Client: How does an antibody grip a surface crowded with lysine and arginine, yet with greasy side chains among them? The target is the endoribonuclease YoeB from Lactobacillaceae.

Target sequence: MNNWHVQAVKSARKDLKKARQSNLNRALMEIIDTLRTNPYAQTQSFEKLTPPAAGKYSRRLNSQHRVVYIIDIPSHTVTILSAWSHYE

Starting Fv: VH: EVQLVQSGAEVKKPGESLKISCKGSGYTDTDDDIGWVRQMPGKGLEWMGIIHLDDPEKRYSPSFQGQVTISADKSISTAYLQWSSLKASDTAMYYCARTDELTEVMDFWGQGTLVTVSS VL: DIQMTQSPSSLSASVGDRVTITCRASQSVGDSLNWYQQKPGKAPKLLIYAISILQSGVPSRFSGSGSGTDFTLTISSLQPEDFATYYCQQNRDDDHTFGQGTKVEVK

The predicted pose of the binder on its target:
């Protein structure tokens, strides 16, 4: 669980708190564990978002909400951009 | 590897002030929070509050609001717990712990600072 | 505020025993329920979070279950290093309340 450093942008803290205080808490915990292990894992409806040049990926919390993140390979770091949005 | 090193044990008298510290070392994430936990002798764990090191926003348990001050100096990866006027009932072990910003669980703990307040 | 009540307050067990500790919340905490272990003279250590997710490095003999207000920590076959005090904690709201603890002692 120390392959990738996972962090969040400040604006995602409210989304993370909302998810933690909902019935999606377990799904969020599982996604965070996945990101720390392998942010490319083919689980949780993993998707590279359009446009590809933006370098954004998503994993689903449920049918309506997703975690959106970027990957920086040189620093071995994942940055969560949002945790409760369809359009961000 | 993340490590939290707390300041040494303190022996104080009622009415004295005190500031104890919790310094992160090794892998440090400036987005992580530091939580504080009290354990009175022979008693259980009590959550006191939390502070984010990078953006020193803080939150207290209602039981500790107004009783202590939590602060931080992000330039040295250090959180502080401070009393303006100690009471004998403040005698306890005080732990700091990294509170994971993403999960809000306390996944790494300092070694504790024993504070003894007696006349 | 959410109160967390553990049962029993203490128990005596032998190596190899199955140990079960319960935690009851005064109102629903969803799945925001964590378990910590504390050995004498040592800082607490996270065991389980989100009811049942084992922290890295925690042996598989530890498991968590439950939902809402009633939760259980189970040690399937107690080992000598498992004699300790166990705490549940809710982190659903802004006041991350611990239970009072359950001491597991050698029989």
């Amino acid at each position: 669980m120390n392959n990738w450093h996972v962090q969040a942008v400040k604006s995602a803290r409210k989304d993370l708190k909302k998810a933690r205080q909902s019935n999606l808490n377990r799904a969020l915990m599982e996604i965070i564990d996945t990101l720390r292990t392998n942010p490319y894992a083919q689980t949780q409806s993993f998707e590279k978002l359009t446009p590809p040049a933006a370098g954004k990926y998503s994993r689903r919390l449920n049918s309506q909400h997703r975690v959106v993140y970027i990957i920086d390979i040189p620093s071995h770091t994942v940055t969560i951009l949002s945790a409760w949005s369809h359009y961000e | 590897e993340v490590q939290l090193v707390q300041s040494g044990a303190e022996v104080k008298k009622p009415g004295e002030s005190l500031k104890i510290s919790c310094k992160g070392s090794g892998y440090t994430d400036t987005d992580d929070d530091i939580g504080w936990v009290r354990q009175m002798p022979g008693k259980g764990l009590e959550w006191m509050g939390i502070i984010h090191l990078d953006d020193p926003e803080k939150r207290y348990s209602p039981s500790f609001q107004g009783q202590v001050t939590i602060s931080a100096d992000k330039s040295i990866s250090t959180a502080y717990l401070q009393w303006s006027s100690l009471k004998a009932s403040d005698t306890a072990m005080y732990y700091c712990a990294r509170t994971d910003e993403l999960t809000e669980v306390m996944d790494f703990w300092g070694q504790g600072t024993l504070v003894t307040v007696s006349s | 505020d959410i109160q967390m009540t553990q049962s029993p307050s203490s128990l005596s067990a032998s190596v190899g025993d199955r140990v079960t500790i319960t935690c009851r919340a005064s109102q629903s905490v969803g799945d925001s329920l964590n378990w910590y272990q504390q050995k004498p003279g040592k800082a607490p250590k996270l065991l389980i979070y989100a009811i049942s997710i084992l922290q890295s490095g925690v042996p598989s003999r530890f498991s968590g279950s439950g939902s809402g207000t009633d939760f259980t920590l189970t040690i399937s076959s107690l080992q000598p290093e498992d004699f300790a005090t166990y705490y549940c904690q809710q982190n659903r709201d802004d006041d991350h309340t611990f239970g009072q603890g359950t001491k597991v002692e050698v029989k």

Consultant: Carboxylates can pair with those cations, but burying charge costs hydration. Initially, VH CDR-H3 lies against target Val6, Met29 and Ile32, while acidic binder residues meet Lys10, Arg13, Lys17, Arg20 and Arg36. All structures and outcomes here are predictions, not laboratory measurements. Numbering is sequential along each chain; binder residues carry VH or VL, and the rest are the target's.

Client: With the start as the reference, what about VH Glu104 to Tyr, VL Ser32 to Asp and VL Asp94 to Glu?

Consultant: Predicted binding is essentially unchanged, so the reference stays. The salt bridge to Arg20 passes from VH position 104 to VL Asp32, which may compensate, while VL Glu94 loses the bridge to Lys17.

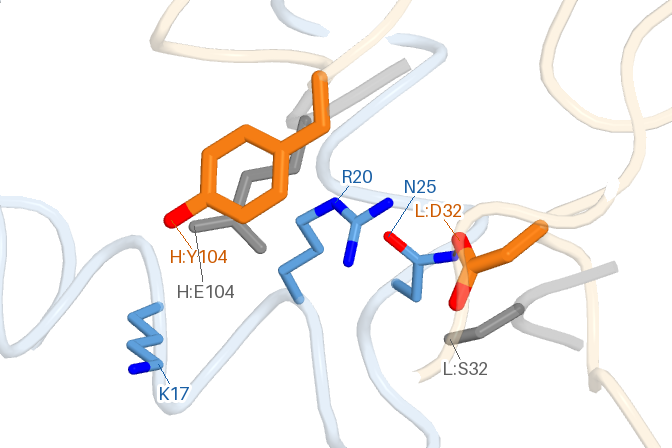
VL Ser32 to Asp and VH Glu104 to Tyr near target Lys17, Arg20 and Asn25, with old side chains gray, new ones orange and target residues blue. The close-ups each come from a single predicted structure, whose polar contacts are dashed; the text follows the consensus of the predictions, so the two can differ.

Client: VH Leu102 to Arg, VH Thr103 to Gln and VL Ala50 to Gln?

Consultant: The calculation strongly disfavors them. The originals cover Val6, Met29 and Ile32; the replacements cannot be placed reliably. Larger polar groups probably suit this hydrophobic patch poorly.

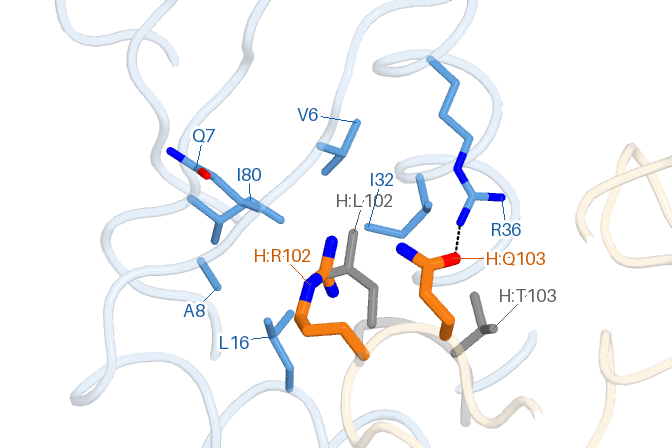
VH Leu102 to Arg and Thr103 to Gln near target Val6, Ile32 and Arg36.

Client: VH Asp33 to Tyr, in CDR-H1?

Consultant: This is predicted to stabilize the complex and becomes the reference. The aspartate has no consistent partner, and the tyrosine only grazes Arg13. The benefit may be indirect, since VH Glu57 gains a salt bridge to that arginine.

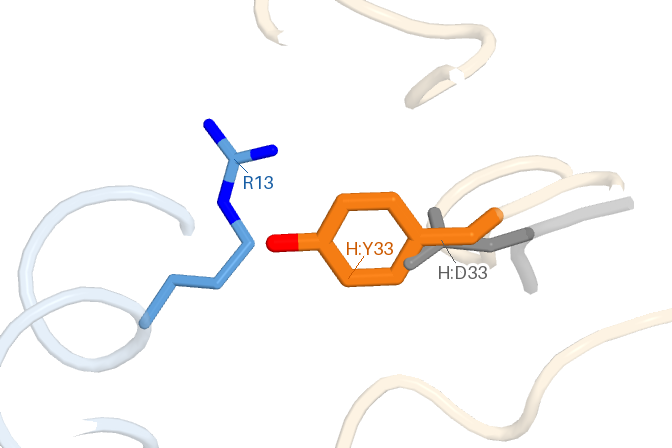
VH Asp33 to Tyr beside target Arg13.

Client: VL Gly30 to Asp with VL Asp93 to Thr?

Consultant: The pair is favored by the calculation and carried forward. In CDR-L1, VL Asp30 rests against Asn23, where glycine made no lasting contact. Position 93 stays peripheral, brushing Gln21. Either mutation could be responsible.

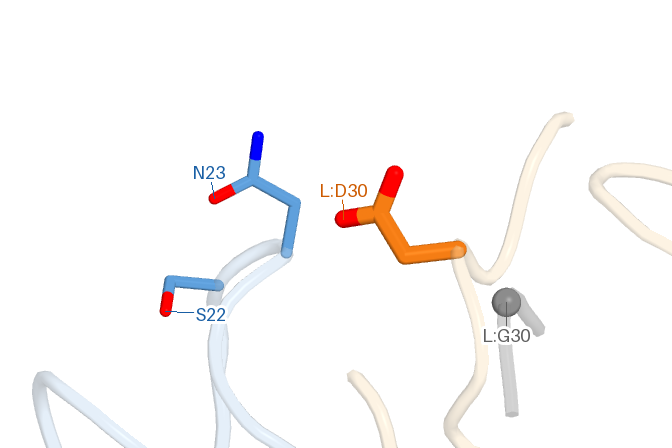
VL Gly30 to Asp beside target Ser22 and Asn23.

Client: VL Ala50 to Tyr and VL Asp94 to Thr?

Consultant: They are predicted to impair binding severely. The tyrosine keeps alanine's contacts with Arg26 and Met29 and adds Asn25, but threonine forfeits the Lys17 salt bridge and Gln21 hydrogen bond. Lost charge pairing, crowding by the ring, or both may explain it.

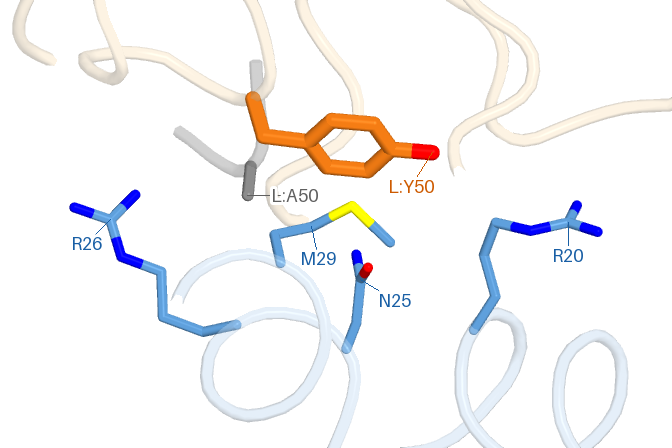
VL Ala50 to Tyr near target Asn25, Arg26 and Met29.

Client: VH Thr28 to Glu with VL Ser32 to Asp?

Consultant: The calculation disfavors this candidate. VL Asp32 trades serine's hydrogen bond to the Arg20 backbone for a salt bridge, and VH Glu28 merely skims Gln7. Elsewhere VH His52 lets go of Arg13, perhaps outweighing the new charge pairs.

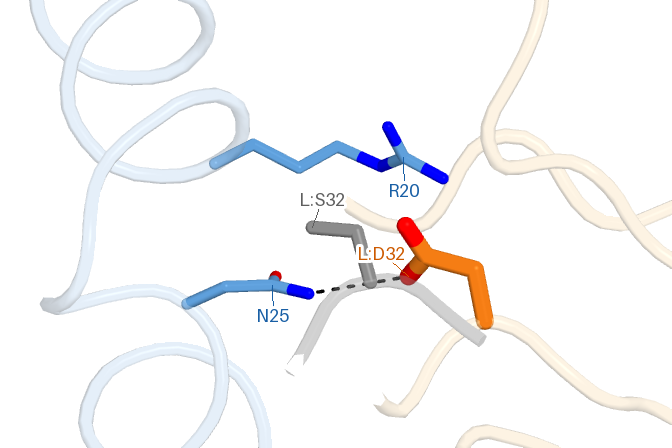
VL Ser32 to Asp near target Arg20 and Asn25.

Client: VH Leu102 to Glu alone?

Consultant: It is predicted to destabilize the complex. Glutamate still lies against Val6 and Ile32 and hydrogen-bonds to the Ala8 backbone, but leucine's backbone bond to Arg20 disappears. Dehydrating a carboxylate among nonpolar groups is the likely cost.

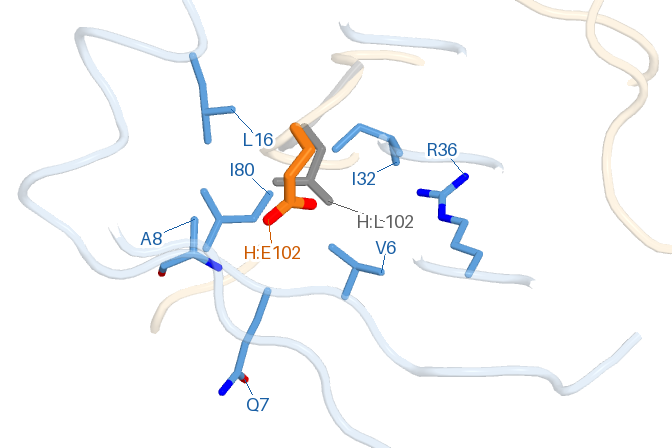
VH Leu102 to Glu near target Val6, Ala8 and Ile32.

Client: VH Leu102 to Gly, VL Thr93 to Ser and VL Asp94 to Gln?

Consultant: These are disfavored by the calculation. Glycine leaves the hollow by Val6 and Ile32 unfilled, serine loses a faint touch on Gln21, and neutral glutamine cannot salt-bridge Lys17. Both the vacancy and the missing charge plausibly matter.

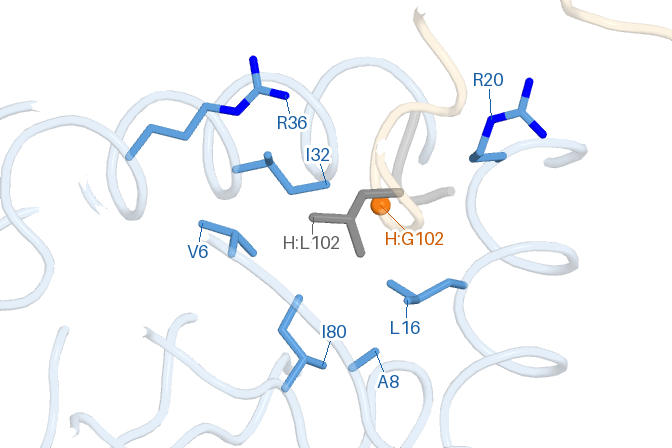
VH Leu102 to Gly near target Val6, Leu16 and Ile32.

Client: VL Asp31 to Glu?

Consultant: Predicted stability hardly moves, and the reference stands. Both acids hydrogen-bond with Asn25 and Arg26, glutamate relying more on backbone atoms, which may explain why extra length matters little.

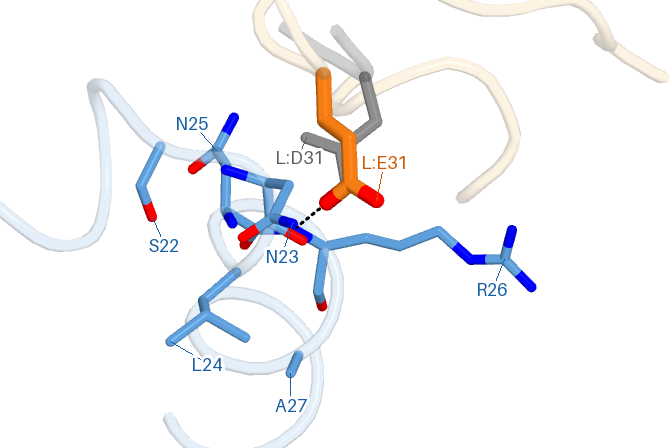
VL Asp31 to Glu near target Asn23, Asn25 and Arg26.

Client: VH Leu102 to Val with VL Asp31 to Thr?

Consultant: This candidate is predicted to improve binding and becomes the reference. Valine keeps Ile32 and exchanges Val6 for Gln7, Leu16 and Ile80, suggesting that a compact branched group fits well. Threonine preserves hydrogen bonds to Asn25 and Arg26 without a charge. Their contributions cannot be separated.

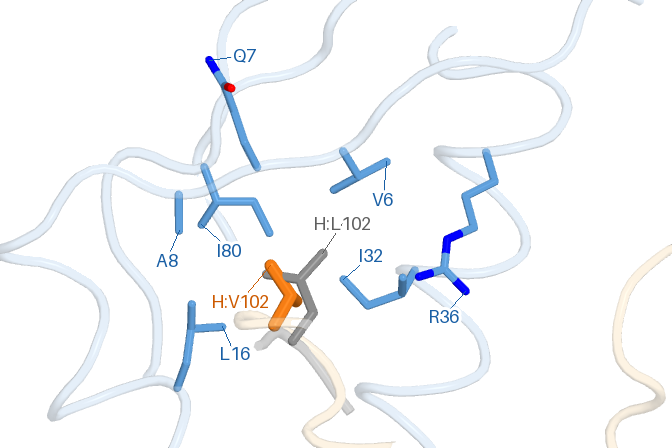
VH Leu102 to Val near target Gln7, Leu16, Ile32 and Ile80.

Client: VH Glu104 to Met?

Consultant: The calculation is indifferent, so glutamate stays. Methionine loses the salt bridge but still lies along Arg20. As with the earlier tyrosine, packing there may be enough.

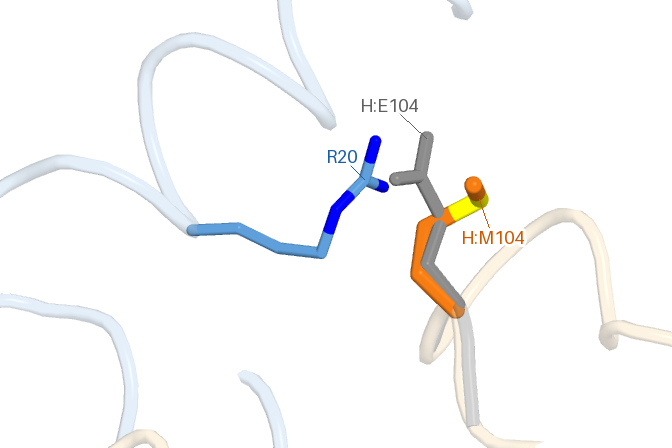
VH Glu104 to Met beside target Arg20.

Client: VL Ile53 to Leu and VL Asn91 to Gln?

Consultant: Predicted binding stays level, and neither is kept. Leucine retains Arg26, Met29 and Glu30 but not Asp33. Glutamine loses the backbone hydrogen bond to Arg20, while VH Val102 gains one, perhaps balancing it.

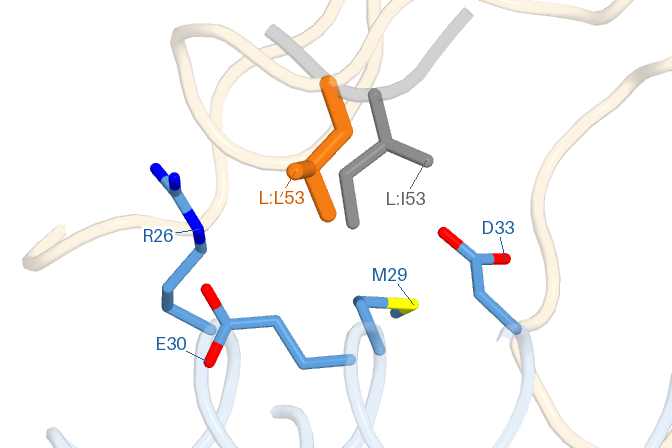
VL Ile53 to Leu near target Arg26, Met29, Glu30 and Asp33.

Client: VL Ile51 to Val and VL Ser52 to Thr, in CDR-L2?

Consultant: They make no appreciable computed difference, leaving the reference in place. Position 51 scarcely reaches Arg26 either way. Threonine keeps serine's hydrogen bond to it and adds packing, apparently to little effect.

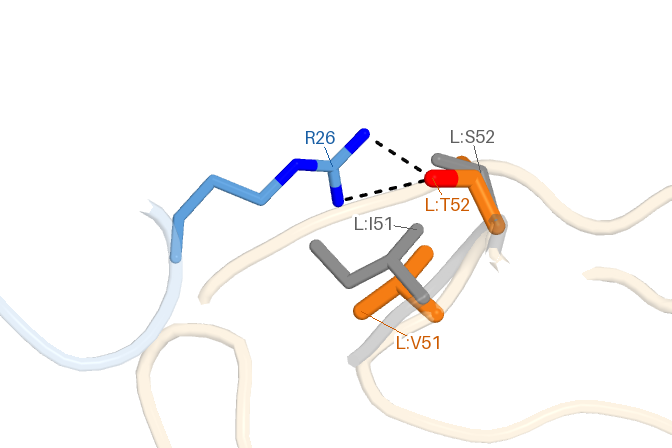
VL Ile51 to Val and Ser52 to Thr beside target Arg26.

Client: VH Pro56 to Leu, VH Val105 to Leu and VL Asn91 to Gln?

Consultant: The trio is predicted to stabilize the complex and is adopted. Position 56 stays clear of the target, VH Leu105 newly grazes Met29, and the backbone bond to Arg20 again shifts from VL position 91 to VH Val102. These contacts do not clearly explain the gain.

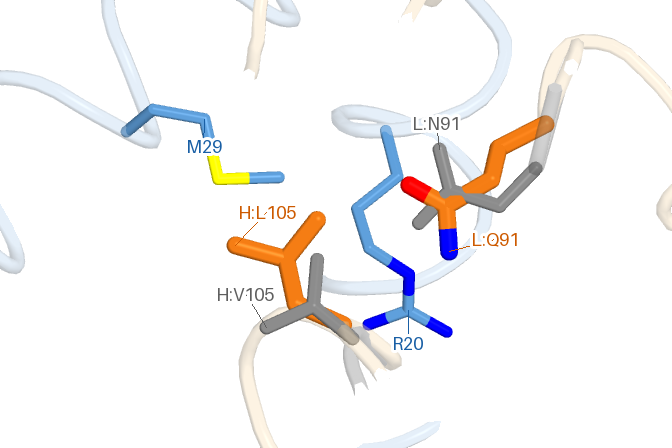
VL Asn91 to Gln and VH Val105 to Leu near target Arg20 and Met29.

Client: VH His52 to Asp with VH Glu101 to Asp?

Consultant: Together they are predicted to impair binding. Both aspartates salt-bridge Arg13, but histidine's hydrogen bond and packing there go, as does glutamate's bond to the Ala8 backbone. VH Asp55 and Glu57 lose their Arg13 bridges, so the new acids seem only to displace existing partners.

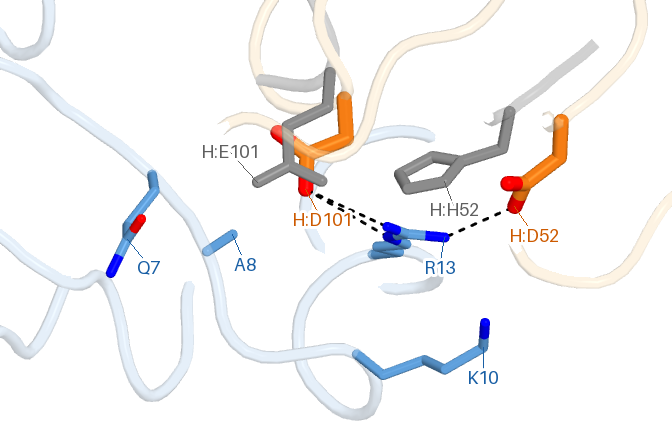
VH His52 to Asp and Glu101 to Asp near target Ala8, Lys10 and Arg13.

Client: VL Ser32 to Asn and VL Ala50 to Pro?

Consultant: The calculation disfavors the pair. Asparagine keeps the bond to the Arg20 backbone and adds Asn25. Proline still touches Met29 but loses alanine's packing and backbone hydrogen bond with Arg26, possibly because it has no amide hydrogen.

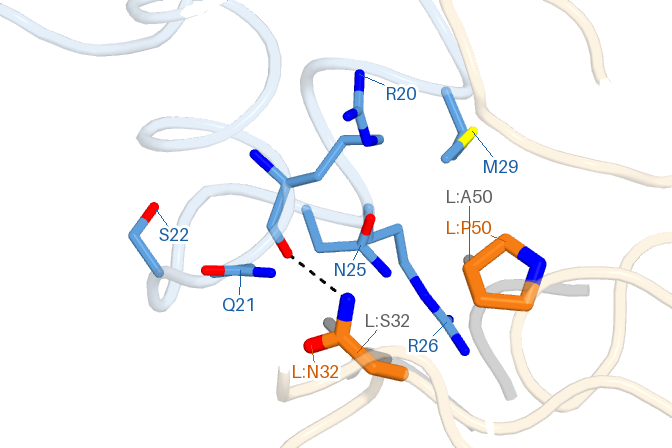
VL Ser32 to Asn and Ala50 to Pro near target Arg20, Asn25, Arg26 and Met29.

Client: Which design comes out best?

Consultant: The one carrying VH Tyr33, Leu56, Val102 and Leu105, with VL Asp30, Thr31, Gln91 and Thr93. It is strongly favored over the start, with a confidently modelled interface.

Final Fv: VH: EVQLVQSGAEVKKPGESLKISCKGSGYTDTDDYIGWVRQMPGKGLEWMGIIHLDDLEKRYSPSFQGQVTISADKSISTAYLQWSSLKASDTAMYYCARTDEVTELMDFWGQGTLVTVSS VL: DIQMTQSPSSLSASVGDRVTITCRASQSVDTSLNWYQQKPGKAPKLLIYAISILQSGVPSRFSGSGSGTDFTLTISSLQPEDFATYYCQQQRTDDHTFGQGTKVEVK

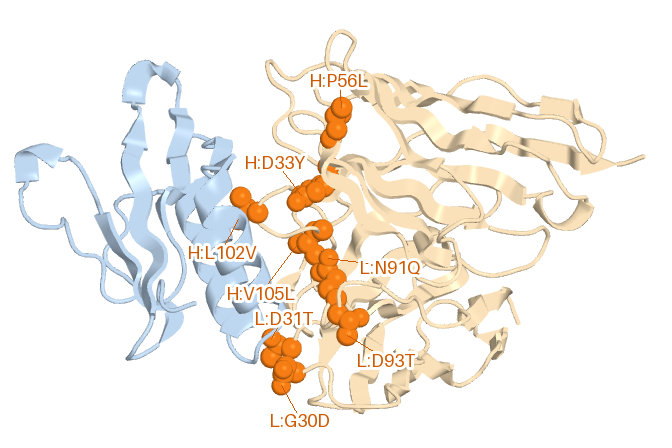
The final complex, with the target pale blue, the binder pale orange and side chains that differ from the start as orange spheres.

Client: So what does this target want?

Consultant: The predictions favor an uncharged center: a branched hydrophobe at VH 102 against Leu16, Ile32 and Ile80, with VH Thr103 and a small VL Ala50 on Met29. Around it, they favor retaining acids at VH 55 and 57 for Lys10 and Arg13, VH 100 for Arg36, and VL 94 for Lys17. VH His52 holds Arg13, and small hydroxyl residues at VL 31, 32 and 52 hydrogen-bond with Arg20, Asn25 and Arg26. VH 104 tolerates neutral side chains that pack along Arg20.

The clearest thing to avoid is burying charge at VH 102. Candidates that empty that position, replace VL Ala50, neutralize VL Asp94 or crowd more acids around Arg13 are also disfavored, though each carries other mutations. Even on this cationic surface, an extra salt bridge does not guarantee better predicted binding.